User: The target is proteasome assembly chaperone 3 from Chalcidoidea: MLSKSCAVIINDNHTDIVVNVYSNRVFLVLSQYKKLGSLVTVAKESVLREFNSDVYSTKVIFGKDEPEIHAASRYIAGELNFDKPLLVSICLKDFQVETLRAVVKAVKKIKPS
The starting binder is this antibody Fv: VH: QVQLVQSGAEVKKPGSSVKVSCKASGGSISDSVISWVRQAPGQGLEWMGWILPIVGLTNYAQKFQGRVIITADESSNTAYMELNSLKSEDTAVYYCAKPQEIRDPETGNYSEKGLGIWGQGTMVTVSS VL: DIVLTQTPLSLPVSLGDQASISCRSSQSLVYSSGNTYLHWYLQKPGQSPKLLIYKVSNRLSGVPDRFSGSGSGTDFTLKISRVEAEDLGVYFCSQVSLDGIITFGAGTKLELK

Structure prediction before any mutation:
Amino acid sequence: MLSKSCAVIINDNHTDIVVNVYSNRVFLVLSQYKKLGSLVTVAKESVLREFNSDVYSTKVIFGKDEPEIHAASRYIAGELNFDKPLLVSICLKDFQVETLRAVVKAVKKIKPS
Amino acid sequence: QVQLVQSGAEVKKPGSSVKVSCKASGGSISDSVISWVRQAPGQGLEWMGWILPIVGLTNYAQKFQGRVIITADESSNTAYMELNSLKSEDTAVYYCAKPQEIRDPETGNYSEKGLGIWGQGTMVTVSS
Amino acid sequence: DIVLTQTPLSLPVSLGDQASISCRSSQSLVYSSGNTYLHWYLQKPGQSPKLLIYKVSNRLSGVPDRFSGSGSGTDFTLKISRVEAEDLGVYFCSQVSLDGIITFGAGTKLELK
């Protein structure tokens, strides 16, 4: 397991970010207020060979299940493009596009390769 | 349909430990949060903790922190709960449980909600 | 931890009666989306608990329509329109916190007069 972490301020909110790379998946922790939040599994599906875009399926396996959490998880997965399935522990004060872009930027600085 | 089958009843002395198993059939435990809940005779339900087996992530109720160890073995599709330093007030039925998978028909999104699948329970009696 | 207080603790009924069980939380259970993650369980004598209703008002498949859940914020109610013998047992409410902690109410025993 390879682990990288950082803490950043996003819109005045302290945000802890952890990237743990396992042999079979990436475990990404995105935590404001040092809370667990929701656990989301994200997997790439490629049902359309004619397009250059990936489709992601999501499942909230624990915690709050809201459409914005699914949308945020898909966005983050697409922007980070890990070569493994993603597990996300996500607890953000808001899911505005500005917040998600800042999260992705911070993760990109610490993710391996 | 997923089923959870637990190990048999146990009688223990104070100060000892117990390890209860919870084997799943009809589905994998790897990407589900498996909870342990106990019920003392005539009492309500008390959540002890959970595990997400695929990454070994655990969360324990504060009351049991330091005494409970929840583990999983993906190859045998089995979760375990070990409770140490047993006391007479630990006499209870111990359940494992996992969430019910729900698909939202409007969005197509999947989630696991509540504790929809329960083991049969394991009676642990602590007496001298 | 979020405390769930159920009333009454014992509810004697005659078959065919309407029954009403209350669950009050120590904190609001409504999060940013307006969704509320409160669930109801029935434990019949000698059996494991059984999930009846998730997210306040959604009946699980196979649960009769005489069961209904309602409420918001801190106050929640489970109603049974016409109690049948198979409805007897102990009812629990439950919630999941952002810390990933599950709590249960103390239970309400529905029993014959």
Where do they meet?

Reply: The site centers on the target's K59–F62 strand and G63–E66 loop, flanked by K35–G37 and a patch around F27 and L87. All structures and binding outcomes here are computed, with none measured. Numbering is sequential along each chain. Binder residues are marked heavy or light, and unmarked ones are the target's. Each candidate is compared with the baseline, the best design so far.

User: What happens with heavy W50I, heavy S111E and light N35H?

Reply: Predicted binding is greatly reduced. Heavy I50 keeps F62 but loses the tryptophan's contact with L36. Heavy E111 gives up serine's hydrogen bond to D65 and may repel that acid. Light 35 remains peripheral.

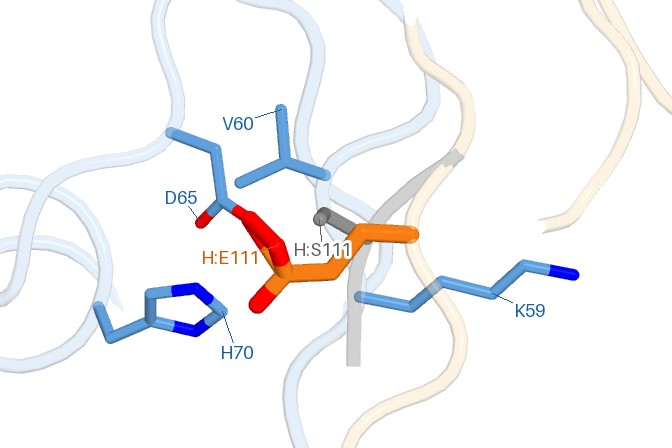
Heavy S111E near V60 and D65, with the old side chain gray, the new one orange and target residues blue. Only one of the repeated predictions is pictured each time, with dashes for its possible hydrogen bonds; some don't hold up in repeat predictions, and the text doesn't count them.

User: And heavy V33I, heavy L57N and heavy K113N?

Reply: Predicted binding is reduced. Heavy I33 still meets F62, but heavy N57 leaves the hydrophobic F27 and L39, and heavy N113 loses lysine's salt bridge to D65. Either loss could matter.

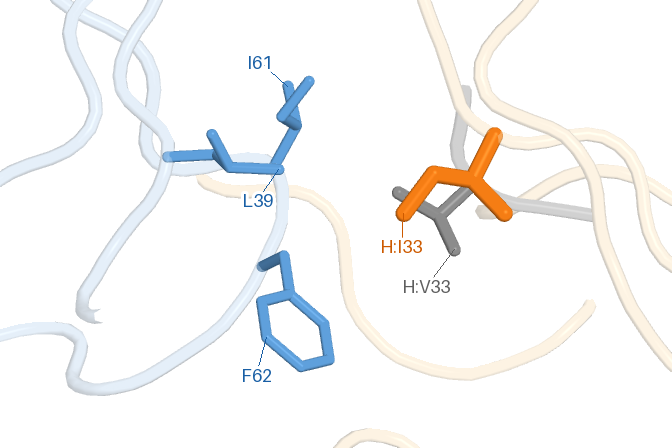
Heavy V33I near I61 and F62.

User: What about light Y37R alone?

Reply: Predicted binding is sharply reduced. The tyrosine lies against K64 and D65, hydrogen bonding to E66 and the D65 backbone. Arginine offers only a bond to the G63 backbone, suggesting that the ring fits this loop better.

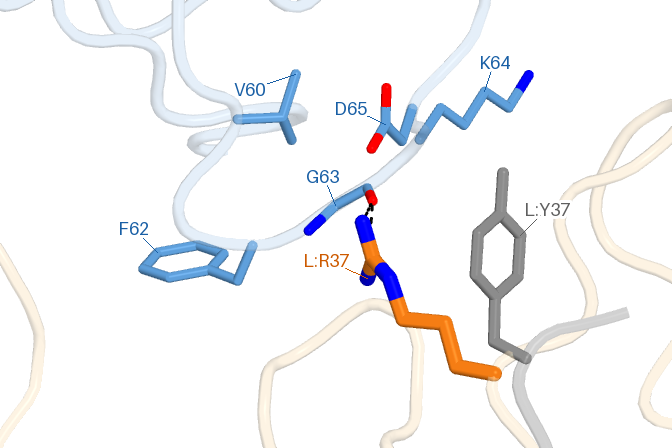
Light Y37R near G63, K64 and D65, with the old binder laid onto the new pose.

User: How do heavy D31E, heavy S111A and light S33L fare?

Reply: Predicted binding is improved, making this the baseline. Heavy E31 only grazes the target, heavy A111 touches D65 without serine's hydrogen bond, and light L33 trades a bond to E66 for contact with P67. These contacts do not clearly explain the gain.

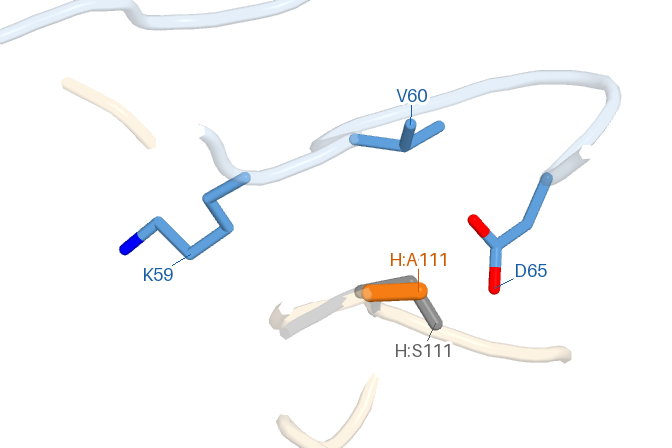
Heavy S111A near V60 and D65.

User: What does light D99N do?

Reply: It leaves predicted binding reduced. In this baseline both side chains merely brush K35 and L36, so contacts give no explanation, though the acid may help by attracting K35.

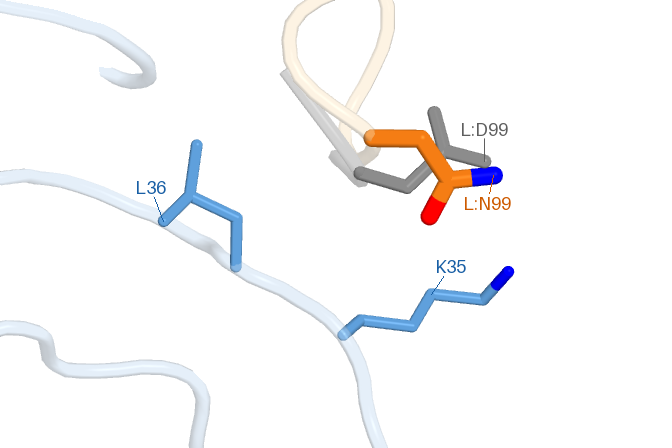
Light D99N near K35 and L36.

User: And light Y31R?

Reply: Predicted binding is reduced. Tyrosine rests against K64 and E66. Arginine keeps only K64 and puts a positive charge beside that lysine, a likely source of repulsion.

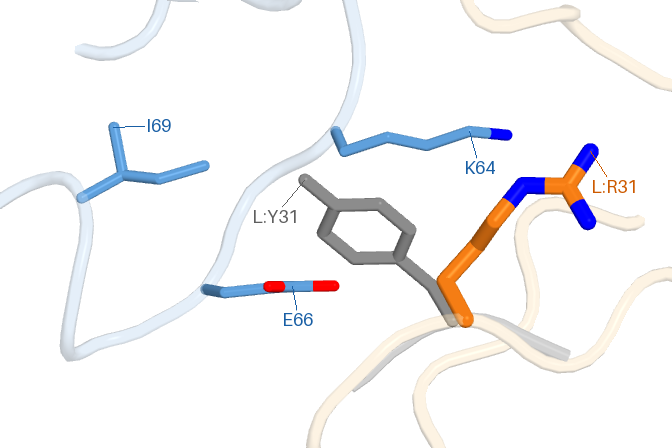
Light Y31R near K64 and E66.

User: What about the replacement light L33S?

Reply: With it, predicted binding is improved, and the baseline moves here. The restored serine gives up P67 and regains its hydrogen bond to E66. The earlier gain therefore probably comes despite the leucine.

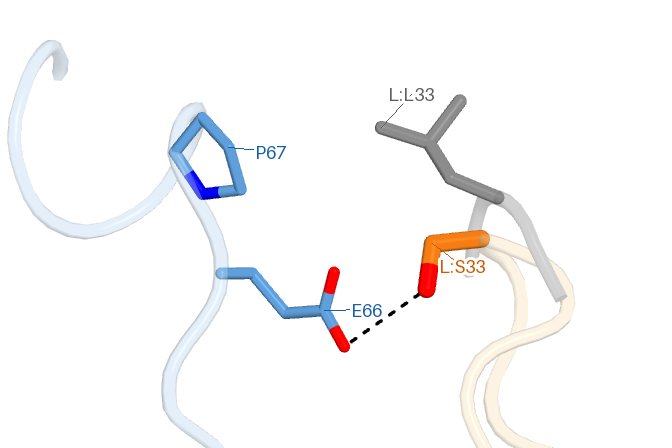
Light L33S near E66 and P67.

User: How about heavy V55L, heavy P99V and light Y37L?

Reply: Predicted binding is greatly reduced, and no reliable pose emerges. In the baseline, heavy V55 sits against Y22, F27 and L87, while heavy P99 hardly reaches I61. Leucine cannot supply light Y37's hydrogen bonds, but the cause is not isolated.

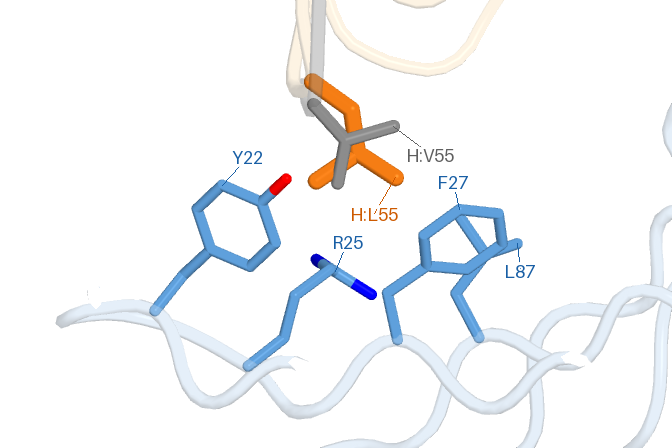
Heavy V55L near Y22, F27 and L87.

User: What follows from light Y37S, light L98R and light D99L?

Reply: Predicted binding is reduced. Light S37 loses steady contact with the target. Light R98 gives up leucine's packing against K35 and K64, plus backbone bonds to L36 and G37, perhaps repelled by those lysines. Light L99 cannot form the salt bridge to K35 present in this baseline.

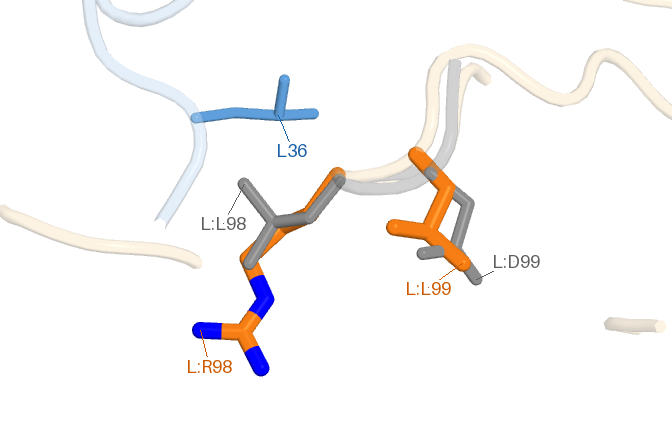
Light L98R and light D99L near L36, with the old binder laid onto the new pose.

User: And light S33L, light Y37S and light G100S?

Reply: Here predicted binding is strongly reduced. Light 33 and light 37 both lose their hydrogen bonds to E66. Light S100 presses against F62, which glycine only skims, and light L98 loses its backbone bond to L36, possibly through crowding.

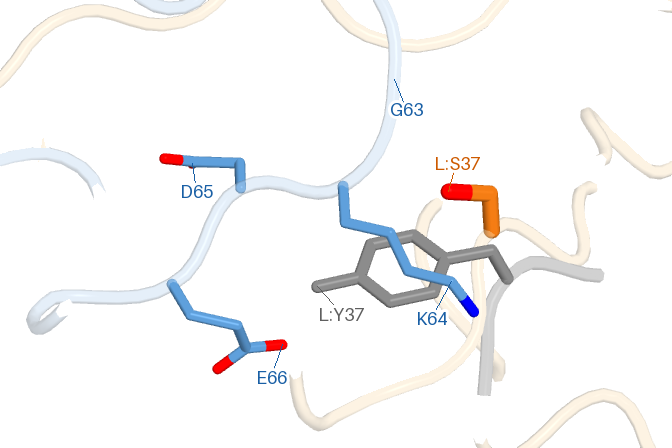
Light Y37S near K64, D65 and E66.

User: What about heavy A111S, heavy G116A and light T36S?

Reply: Predicted binding is improved, and all three enter the baseline. Heavy S111 recovers contact with V60 and its hydrogen bond to D65, a plausible contribution. The other two have no steady target contact before or after, but could influence loop shape.

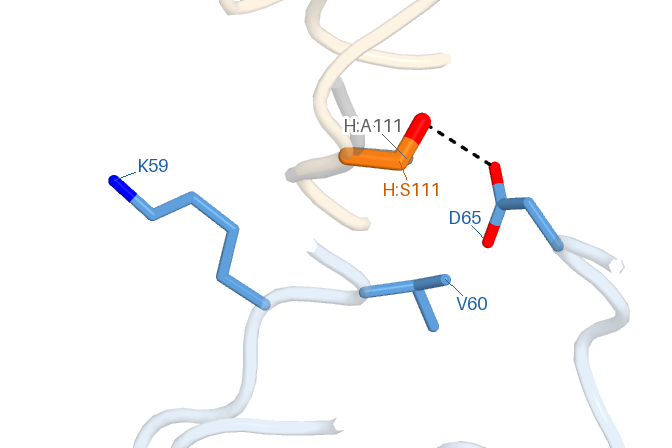
Heavy A111S near V60 and D65.

User: How do heavy V55L, heavy S111E and light Y37H compare?

Reply: Predicted binding is greatly reduced. Heavy L55 retains valine's partners Y22, F27 and L87. Light H37 still bonds to E66, but not to the D65 backbone. Heavy E111 again loses serine's bond, setting one acid near another.

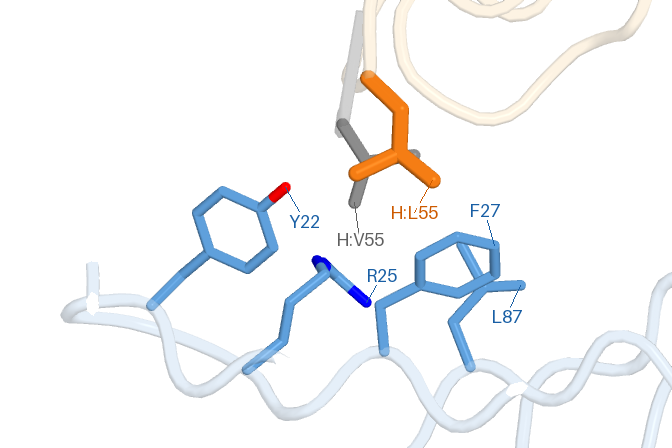
Heavy V55L near Y22, F27 and L87.

User: What does heavy V33W do?

Reply: It leaves predicted binding sharply reduced, without a dependable pose. Valine sits against F62, where the much larger tryptophan probably lacks room.

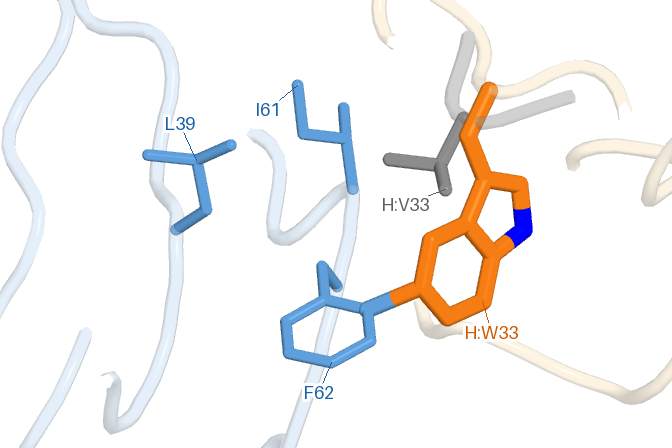
Heavy V33W near I61 and F62.

User: And heavy E31Y, light L98N and light D99S?

Reply: Predicted binding is reduced. Heavy E31 forms a salt bridge with R25 in this baseline, which tyrosine exchanges for contact with T41. Light N98 keeps the backbone bonds and C91 but leaves K35 and K64. Light S99 loses the K35 salt bridge. The missing charge pairs may contribute.

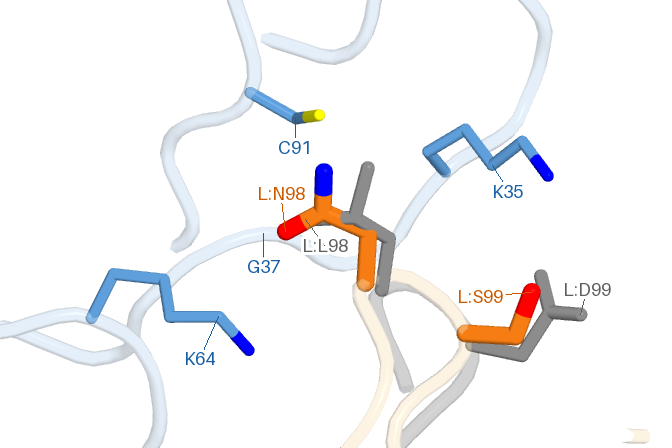
Light L98N and light D99S near K35, G37, K64 and C91.

User: What about heavy E31G, heavy L52N and heavy I54R?

Reply: Predicted binding is greatly reduced, and the pose is uncertain. Glycine removes the acid paired with R25, asparagine replaces a leucine nestled against I61 and L87, and arginine puts positive charge where isoleucine touches R25. Any could be responsible.

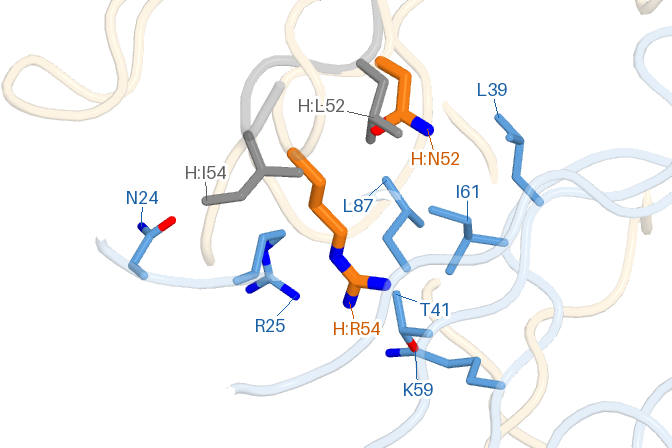
Heavy I54R and heavy L52N near R25, I61 and L87, with the variant laid onto the earlier design's pose.

User: How about heavy L57N, heavy S111R and light D99S?

Reply: Predicted binding is strongly reduced. Heavy N57 leaves L39, and light S99 loses the K35 salt bridge. Despite its complementary charge, heavy R111 scarcely reaches D65 and lacks serine's bond. Neighboring heavy E112 loses its links to K59 and V60, suggesting that bulk disturbs this loop.

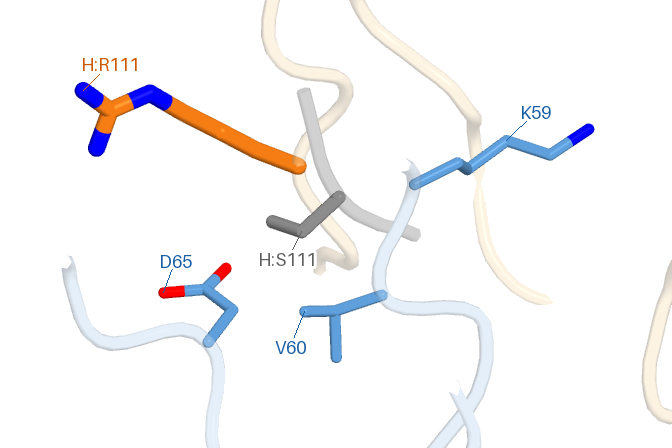
Heavy S111R near K59, V60 and D65.

User: And light G100E?

Reply: Predicted binding is greatly reduced. Glycine only skims L36 and F62, whereas glutamate presses against G37 and F62. Heavy Y110 loses its backbone bond to V60 and heavy E112 its salt bridge to K59, so the added side chain probably shifts the binder.

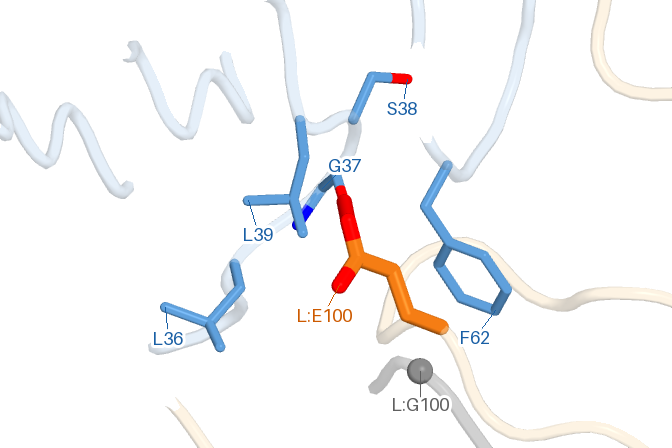
Light G100E near L36, G37 and F62.

User: Which design is best overall?

Reply: The baseline from the candidate with heavy A111S, heavy G116A and light T36S is best: VH: QVQLVQSGAEVKKPGSSVKVSCKASGGSISESVISWVRQAPGQGLEWMGWILPIVGLTNYAQKFQGRVIITADESSNTAYMELNSLKSEDTAVYYCAKPQEIRDPETGNYSEKGLAIWGQGTMVTVSS VL: DIVLTQTPLSLPVSLGDQASISCRSSQSLVYSSGNSYLHWYLQKPGQSPKLLIYKVSNRLSGVPDRFSGSGSGTDFTLKISRVEAEDLGVYFCSQVSLDGIITFGAGTKLELK
Its predicted binding is greatly improved over the start, with a confidently modelled interface. The net replacements are heavy D31E, heavy G116A and light T36S, none tested alone.

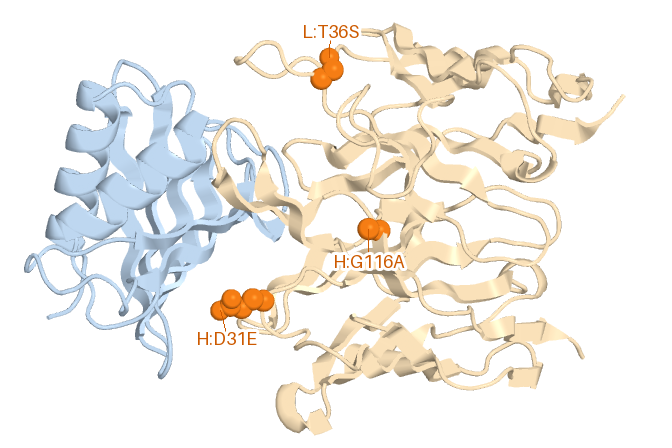
The whole final complex, with the target pale blue, the binder pale orange and side chains differing from the start as orange spheres.

User: What does this target want from a binder?

Reply: The predictions favor a close hydrophobic fit around F62, with compact heavy V33, aromatic heavy W50 and no side chain at light G100. Heavy L52, V55 and L57 cover the neighboring patch of I61, L87, F27 and L39, though support for them comes from combined replacements.

Along the K64–E66 loop, the predictions favor tyrosines at light 31 and 37 and small hydrogen bond donors at light S33 and, less certainly, heavy S111. Heavy Y110, heavy E112 and light L98 add backbone bonds.

Charges pair up around these contacts: heavy E31 with R25, heavy E101 and E112 with K59, heavy K113 with D65, and light D99 with K35. The predictions argue against bulk beside F62, arginine in place of either light tyrosine, long charged side chains at heavy 111, and removing the acid at light 99.